Reading side-chain swaps in a nanobody against a SpoVG family protein

The starting design is a nanobody (VHH) modelled against a bacterial SpoVG family protein, with its CDR2 lying along the target's N-terminal strand and beside the C-terminal helix.

Target: MVVKIVPNDKANPPGKLADAELHFNDGVLDGLKLIGFAVWERRSGSGRNVTFPARQYSVNGERRSFALLRPIADAASQERVRDLVLQAYAEYEETATEAAS

Starting nanobody: QLQLQESGPGLVKPSETLSLTCTVSGGPVLTGGYFWGWIRQPPGKGLEWIGHIGRSLAVNYNPSLENRVTISVDTSKNQFSLKLSSVTAADTAVYYCARELRRRGRRRRGPVDYRGQGTLVTVSS

This is the structural model for those sequences.
């Protein structure tokens, strides 16, 4: 499995740094990708956040979301994926400008 | 003493997938502080960077090849691999695997400190 960073080169939505995808290369998921992760700049400017692929829905006119990649039991499993995506974005940044030059 | 060795078919038919493996010896693949990548040299042309993978499993690809390139790693075999889909005669080249030093600060690729001997892949009917 590898992480593909797709940078957001538009001003919209504000604060979105990139989309991220998990690409699979073995087992039953070989040749498939999971899309819908996003990397955001925190409003405080002190870091970054990751949103997971989610369904959007409404309850009594109020918008809600339901994450599609969920822990079976241990919440740490979701945090490992979040940290993977954050580290992947940090490494992506180190070389993206060099590739353009 | 680190050594990189390319392996894979030397002849690939047009429209098929080029597949190469780099076997690393003398040290573990995905060592921190490095990127693990592929470069190629078409006949009579300069070196072209294809892409690399880092310890975080993040991939970066040359934008001109991005939609056809897959780089992967198998730490249990101490290998990393290249797949290039939908090949044409323009993909005929000598392919090298390489370790890049990770540079701090400014967003720049570091120099290659170890490179394989290269393997010629010809795309031909």
């Amino acid at each position: 499995m590898v992480v593909k960073i797709v940078p957001n080169d538009k001003a919209n939505p504000p604060g979105k740094l990139a989309d991220a995808e998990l690409h699979f290369n073995d087992g039953v998921l070989d040749g498939l990708k999971l899309i819908g992760f996003a990397v955001w700049e925190r409003r405080s400017g002190s870091g970054r956040n990751v949103t997971f692929p989610a369904r959007q829905y409404s309850v009594n006119g109020e918008r809600r979301s339901f994450a599609l990649l969920r822990p079976i039991a241990d919440a740490a499993s979701q945090e490992r994926v979040r940290d993977l995506v954050l580290q992947a974005y940090a490494e992506y940044e180190e070389t993206a400008t060099e590739a353009a030059s | 003493q680190l050594q990189l060795q390319e392996s894979g078919p030397g002849l690939v038919k047009p429209s098929e997938t080029l597949s190469l493996t780099c076997t690393v010896s003398g040290g573990p693949v995905l060592t921190g502080g490095y990127f693990w990548g592929w470069i190629r040299q078409p006949p009579g042309k300069g070196l072209e960077w294809i892409g690399h993978i880092g310890r975080s499993l993040a991939v970066n690809y040359n934008p001109s090849l991005e939609n056809r390139v897959t780089i992967s790693v198998d730490t249990s075999k101490n290998q990393f691999s290249l797949k290039l889909s939908s090949v044409t005669a323009a993909d005929t080249a000598v392919y090298y695997c390489a370790r890049e030093l990770r540079r701090r600060g400014r967003r720049r690729r570091g120099p290659v400190d170890y490179r394989g001997q290269g393997t010629l892949v010809t795309v031909s009917s």

Numbering is sequential along each chain, without an antibody scheme. The structures and every shift in binding described here come from computation, and none has been checked by experiment.

Binder L57 and V59 form backbone hydrogen bonds with target V3, much like an added strand in a sheet. On the target helix, binder A58 rests on A88, while binder F35, S56 and R102 gather around E91. From the binder's framework, E66 forms a salt bridge with target K4, and S72 meets target N25.

The first variant is I53V/L57F. Binder I53 sits against target V2, and L57 holds target V3 through its backbone. The prediction comes out about level, so the start remains the working design. The shorter valine only grazes V2, while phenylalanine keeps the backbone bond, which needs no particular side chain. Target E91 gains contact with binder A58 and loses a hydrogen bond to S56, so small changes may be cancelling out.

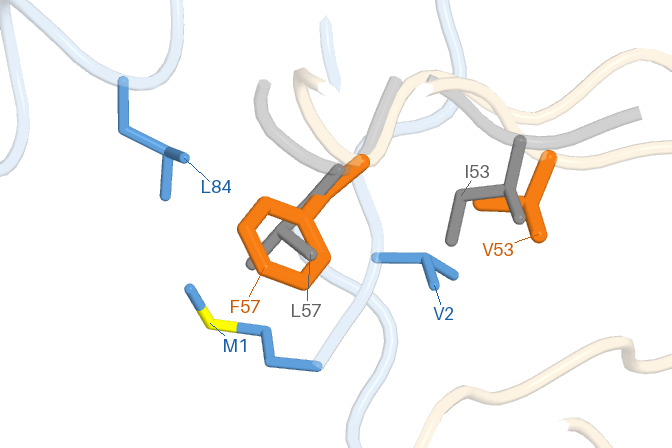
I53V/L57F near target M1, V2 and L84, with old side chains gray, new ones orange and target residues blue. Each close-up shows one of several predicted models, with close polar atoms joined by dashes; the text follows the consensus of the predictions, so the two can differ.

V59D/G110N changes a valine lying against target V2 and K4, plus a CDR3 glycine with no lasting contact. It is a far poorer predicted binder, with no reliable placement on the target. Aspartate is a weak strand former and is costly to shield from water, which may outweigh any attraction to K4, though G110N could also contribute.

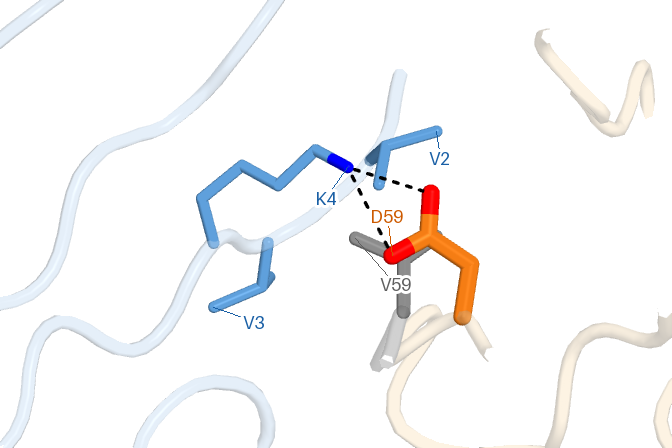
V59D beside target V2, V3 and K4.

G54E/L57T replaces a glycine that grazes target E91 and the leucine paired with target V3. This falls far behind in the prediction, and its position on the target is uncertain. A new carboxylate near E91 could be repelled, but that cannot be separated from the loss of leucine.

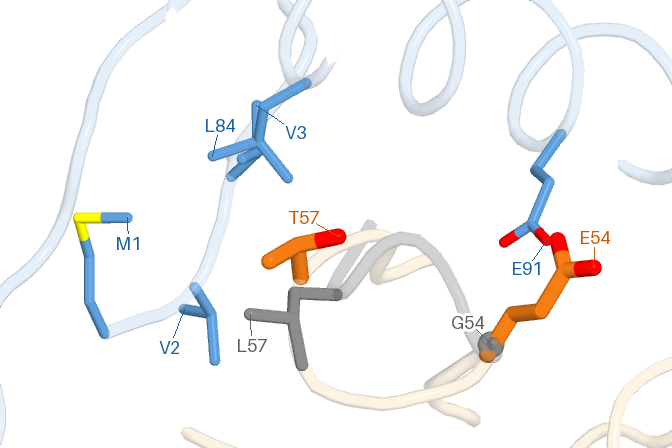
G54E/L57T laid onto the earlier design's pose, with target M1, V2, V3, L84 and E91.

In S56D/R109N, the old serine contacts target Q87 and hydrogen bonds to E91, while the arginine has no regular partner. Predicted binding is much poorer, and no dependable complex emerges. A plausible cause is that aspartate trades a hydroxyl donor for a negative charge right beside E91.

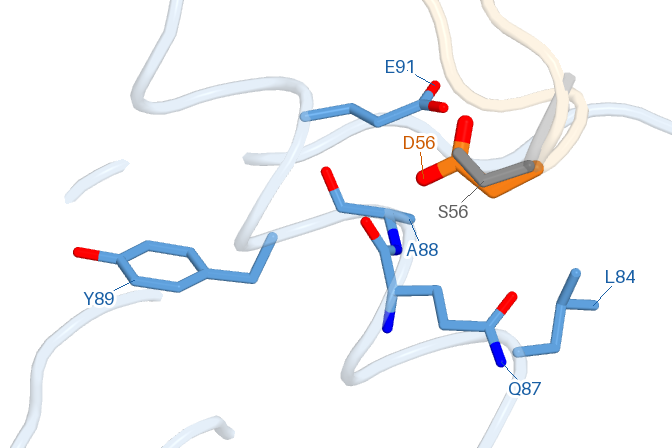
S56D laid onto the earlier design's pose, with target L84, Q87, A88, Y89 and E91.

Next is R55H/R102K. Binder R55 only brushes target E91, whereas R102 forms salt bridges with target E91 and E94. The pair comes out ahead in the prediction and becomes the working design. H55 now hydrogen bonds to E91, including through the backbone, and K102 keeps both salt bridges. The added bonds are a likely explanation, although neither swap is tested alone.

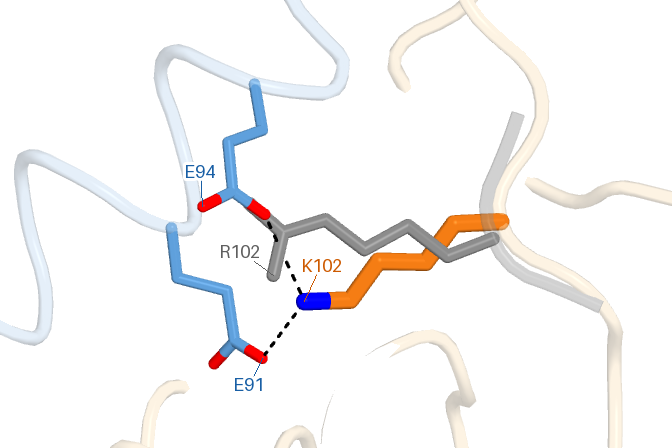
R102K with target E91 and E94, the old binder laid onto the new pose.

V59M/R106T alters the valine against target V2 and K4, and an arginine that skims target T95 and T97. The variant lands far behind the working design in the prediction, without a trustworthy pose. Since methionine is hydrophobic too, this and V59D together suggest that valine's compact, beta-branched shape matters, with the caveat that each has a companion swap.

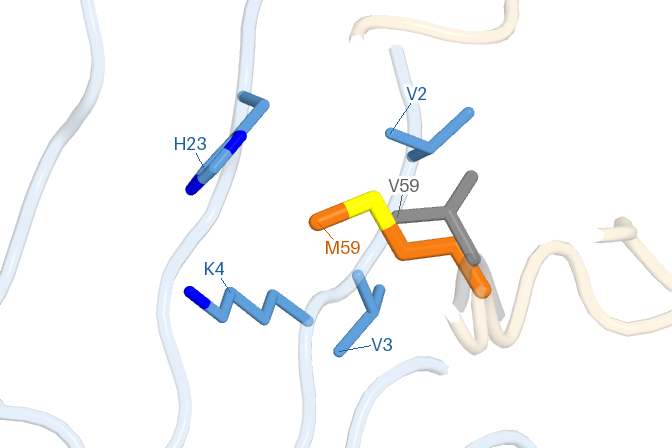
V59M among target V2, V3, K4 and H23.

L57I/K102G replaces the leucine bonded to target V3 and the lysine bridging target E91 and E94. The result is a much poorer predicted binder that cannot be placed with confidence. Glycine cannot make those salt bridges and may loosen CDR3, while isoleucine could also fit differently along the strand.

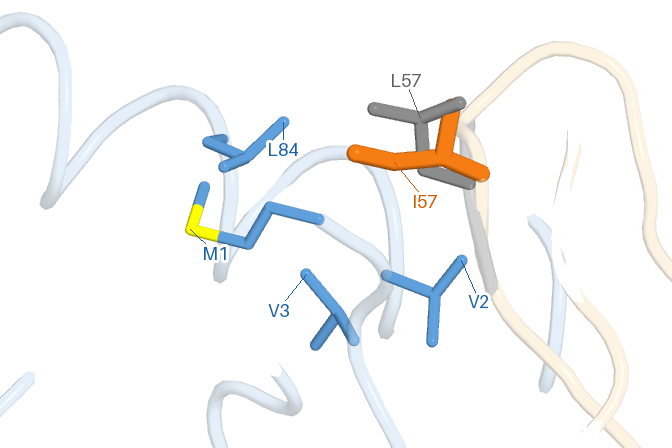
L57I beside target M1, V2, V3 and L84.

L57G/Y61S changes the same strand-pairing leucine and a tyrosine with no persistent target contact. The prediction puts it far behind and leaves the pose unsettled. Glycine may make the pairing segment too flexible, and removing the tyrosine ring might disturb the nanobody's own packing.

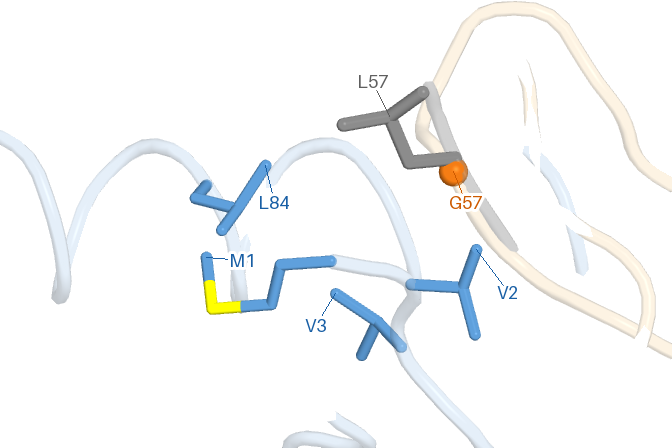
L57G laid onto the earlier design's pose, with target M1, V2, V3 and L84.

With G54I/R103Y, the old glycine lies at the edge of target E91 and the arginine has no stable contact. This is a far poorer predicted binder, with no convincing arrangement on the target. Both a charged and a hydrophobic replacement at binder position 54 now accompany large losses, so there may be little room there, or the turn may need glycine's backbone freedom.

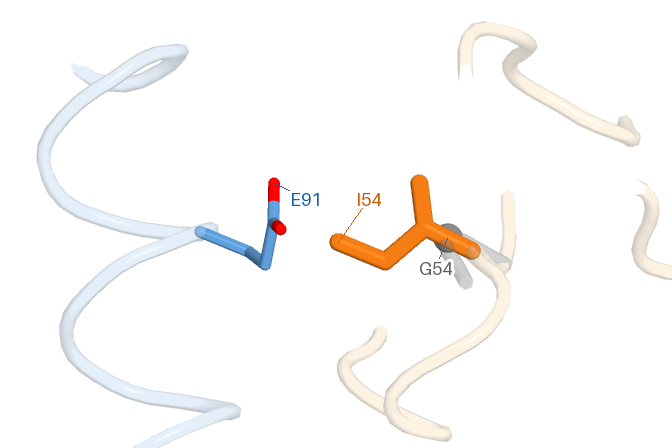
G54I next to target E91.

A58F is a single swap of an alanine that rests on target A88. It comes out far ahead in the prediction and joins the working design. The phenylalanine keeps A88 and also reaches target I5, E91 and Y92. The ring probably fills a largely hydrophobic groove between strand and helix that a methyl group leaves open, and here the gain belongs to one swap.

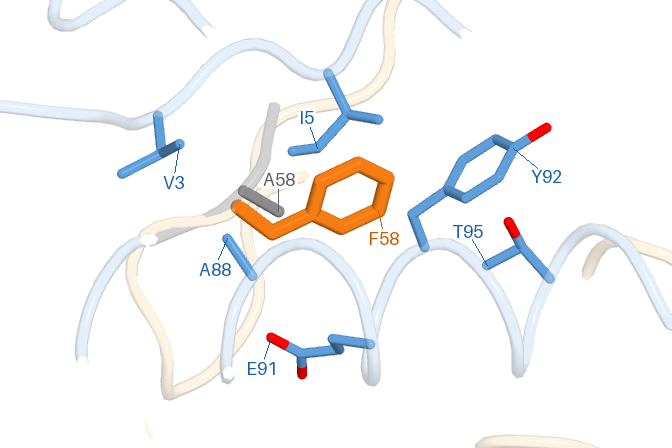
A58F among target V3, I5, A88, E91, Y92 and T95.

F58I/R103G replaces that ring, set against target I5, A88, E91 and Y92, and an arginine now just touching target E94. It is a poorer predicted binder than the working design. Isoleucine reaches the same residues, and the faint E94 contact disappears. A branched chain may fill the groove less fully than a ring, though added flexibility in CDR3 is another possibility.

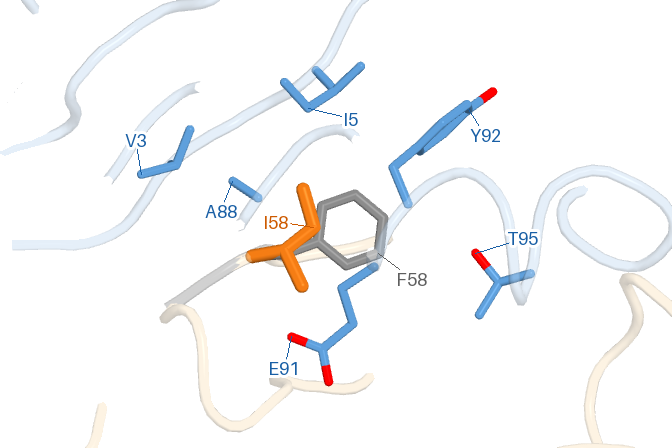
F58I with target V3, I5, A88, E91, Y92 and T95.

F58N/R108G changes the ring in the groove and an arginine brushing target T95 and E98. Predicted binding falls far behind. Asparagine keeps target A88 and Y92 but loses I5 and E91, and G108 only skims T95. Binder S56 also loses a hydrogen bond to E91, although G105 gains a backbone bond to target E94. A small polar amide seems a poor match for this groove.

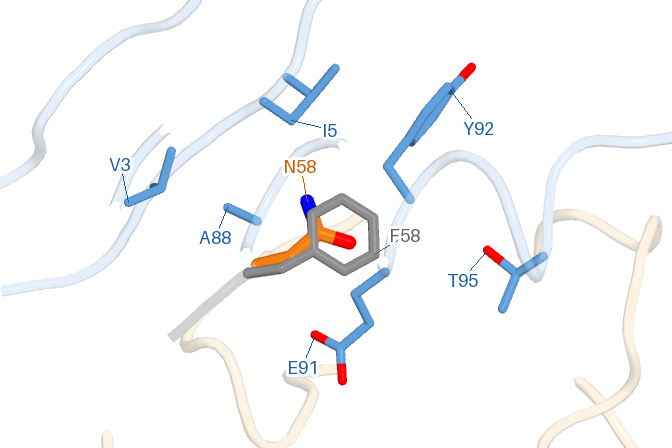
F58N with target V3, I5, A88, E91, Y92 and T95.

L57E/K102N returns to the leucine paired with target V3 and the lysine at target E91 and E94. It trails by a wide margin in the prediction, and no reliable pose forms. Adding an acid while removing a positive charge plausibly works against an acidic helix. Both variants that neutralize position 102 also change L57, however, so the two effects remain entangled.

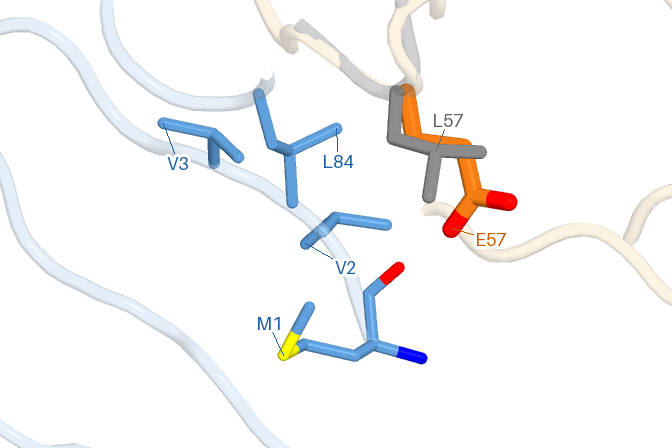
L57E laid onto the earlier design's pose, with target M1, V2, V3 and L84.

G32R/N60E swaps a CDR1 glycine without lasting contact and an asparagine that now only grazes target T95. This is a better predicted binder, and both swaps enter the working design. R32 finds no steady partner, and E60 merely brushes target Y92 and T95, so the contacts do not explain the gain.

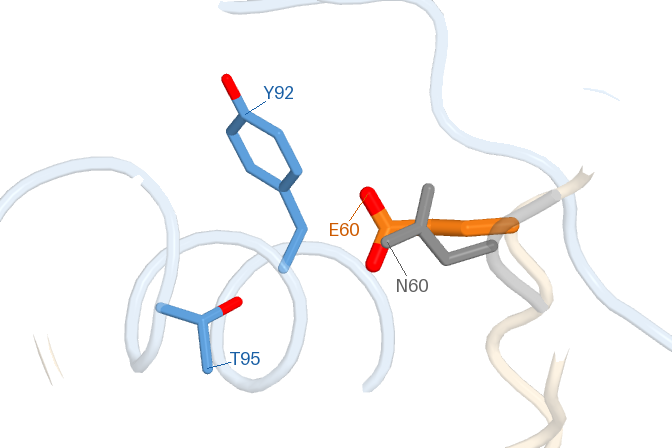
N60E near target Y92 and T95.

Y34H/F35Y changes neighboring CDR1 aromatics, where Y34 lightly touches target E91 and F35 lies against E91 and T95. The prediction places it far behind the working design. H34 loses its contact, Y35 keeps the same partners, and binder S72 gains a hydrogen bond to target N25. These modest changes hardly account for the drop, though a partly buried hydroxyl or altered loop support might.

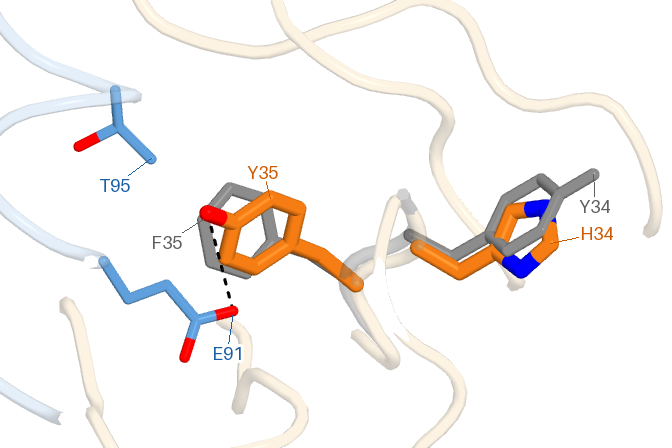
Y34H/F35Y beside target E91 and T95.

H55T/F58H replaces the histidine that bonds to and leans on target E91, along with the ring in the groove. It makes a far poorer predicted binder. T55 keeps the hydrogen bonds and H58 still meets target I5, A88 and Y92, but neither packs against E91, and binder S56 loses its backbone bond to that residue. Histidine may be too small and polar for position 58, although either swap could loosen the fit around E91.

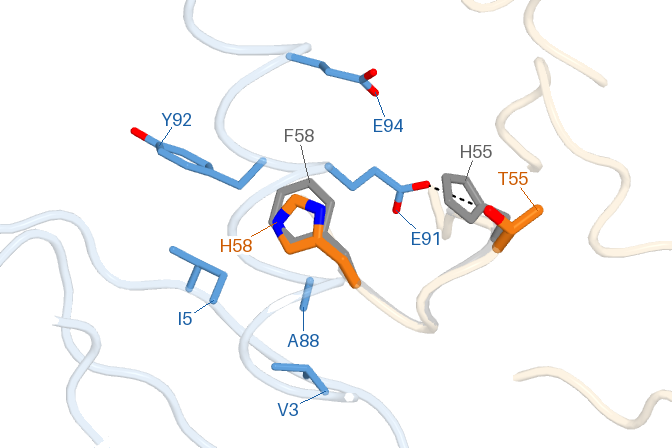
H55T/F58H with target V3, I5, A88, E91, Y92 and E94.

The best design overall carries G32R/R55H/A58F/N60E/R102K. It is a far better predicted binder than the start, and its interface is modelled with confidence.

Final nanobody: QLQLQESGPGLVKPSETLSLTCTVSGGPVLTRGYFWGWIRQPPGKGLEWIGHIGHSLFVEYNPSLENRVTISVDTSKNQFSLKLSSVTAADTAVYYCARELKRRGRRRRGPVDYRGQGTLVTVSS

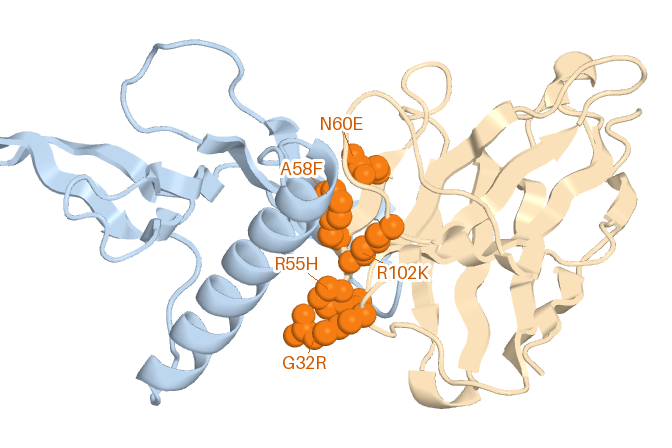
The whole final complex, with the target pale blue, the binder pale orange and side chains that differ from the start as orange spheres.

For this target, the predictions favor a CDR2 that pairs with the N-terminal strand while filling the groove beside it. Binder positions 57 and 59 supply the backbone bonds to target V3, with leucine or phenylalanine acceptable at 57 and valine preferred at 59. The clearest preference is a large hydrophobic ring at 58, reaching target I5, A88 and Y92. Around target E91, the favored set is phenylalanine at binder 35, hydrogen bonding histidine and serine at 55 and 56, and a positive side chain at 102 that also reaches target E94.

The predictions argue against bulk at binder 54, aspartate at 56 or 59, small or polar residues at 58, an uncharged 102, and changing Y34 and F35 together. Most of those cautions come from paired swaps, so they are less certain than the preference for phenylalanine over alanine at 58.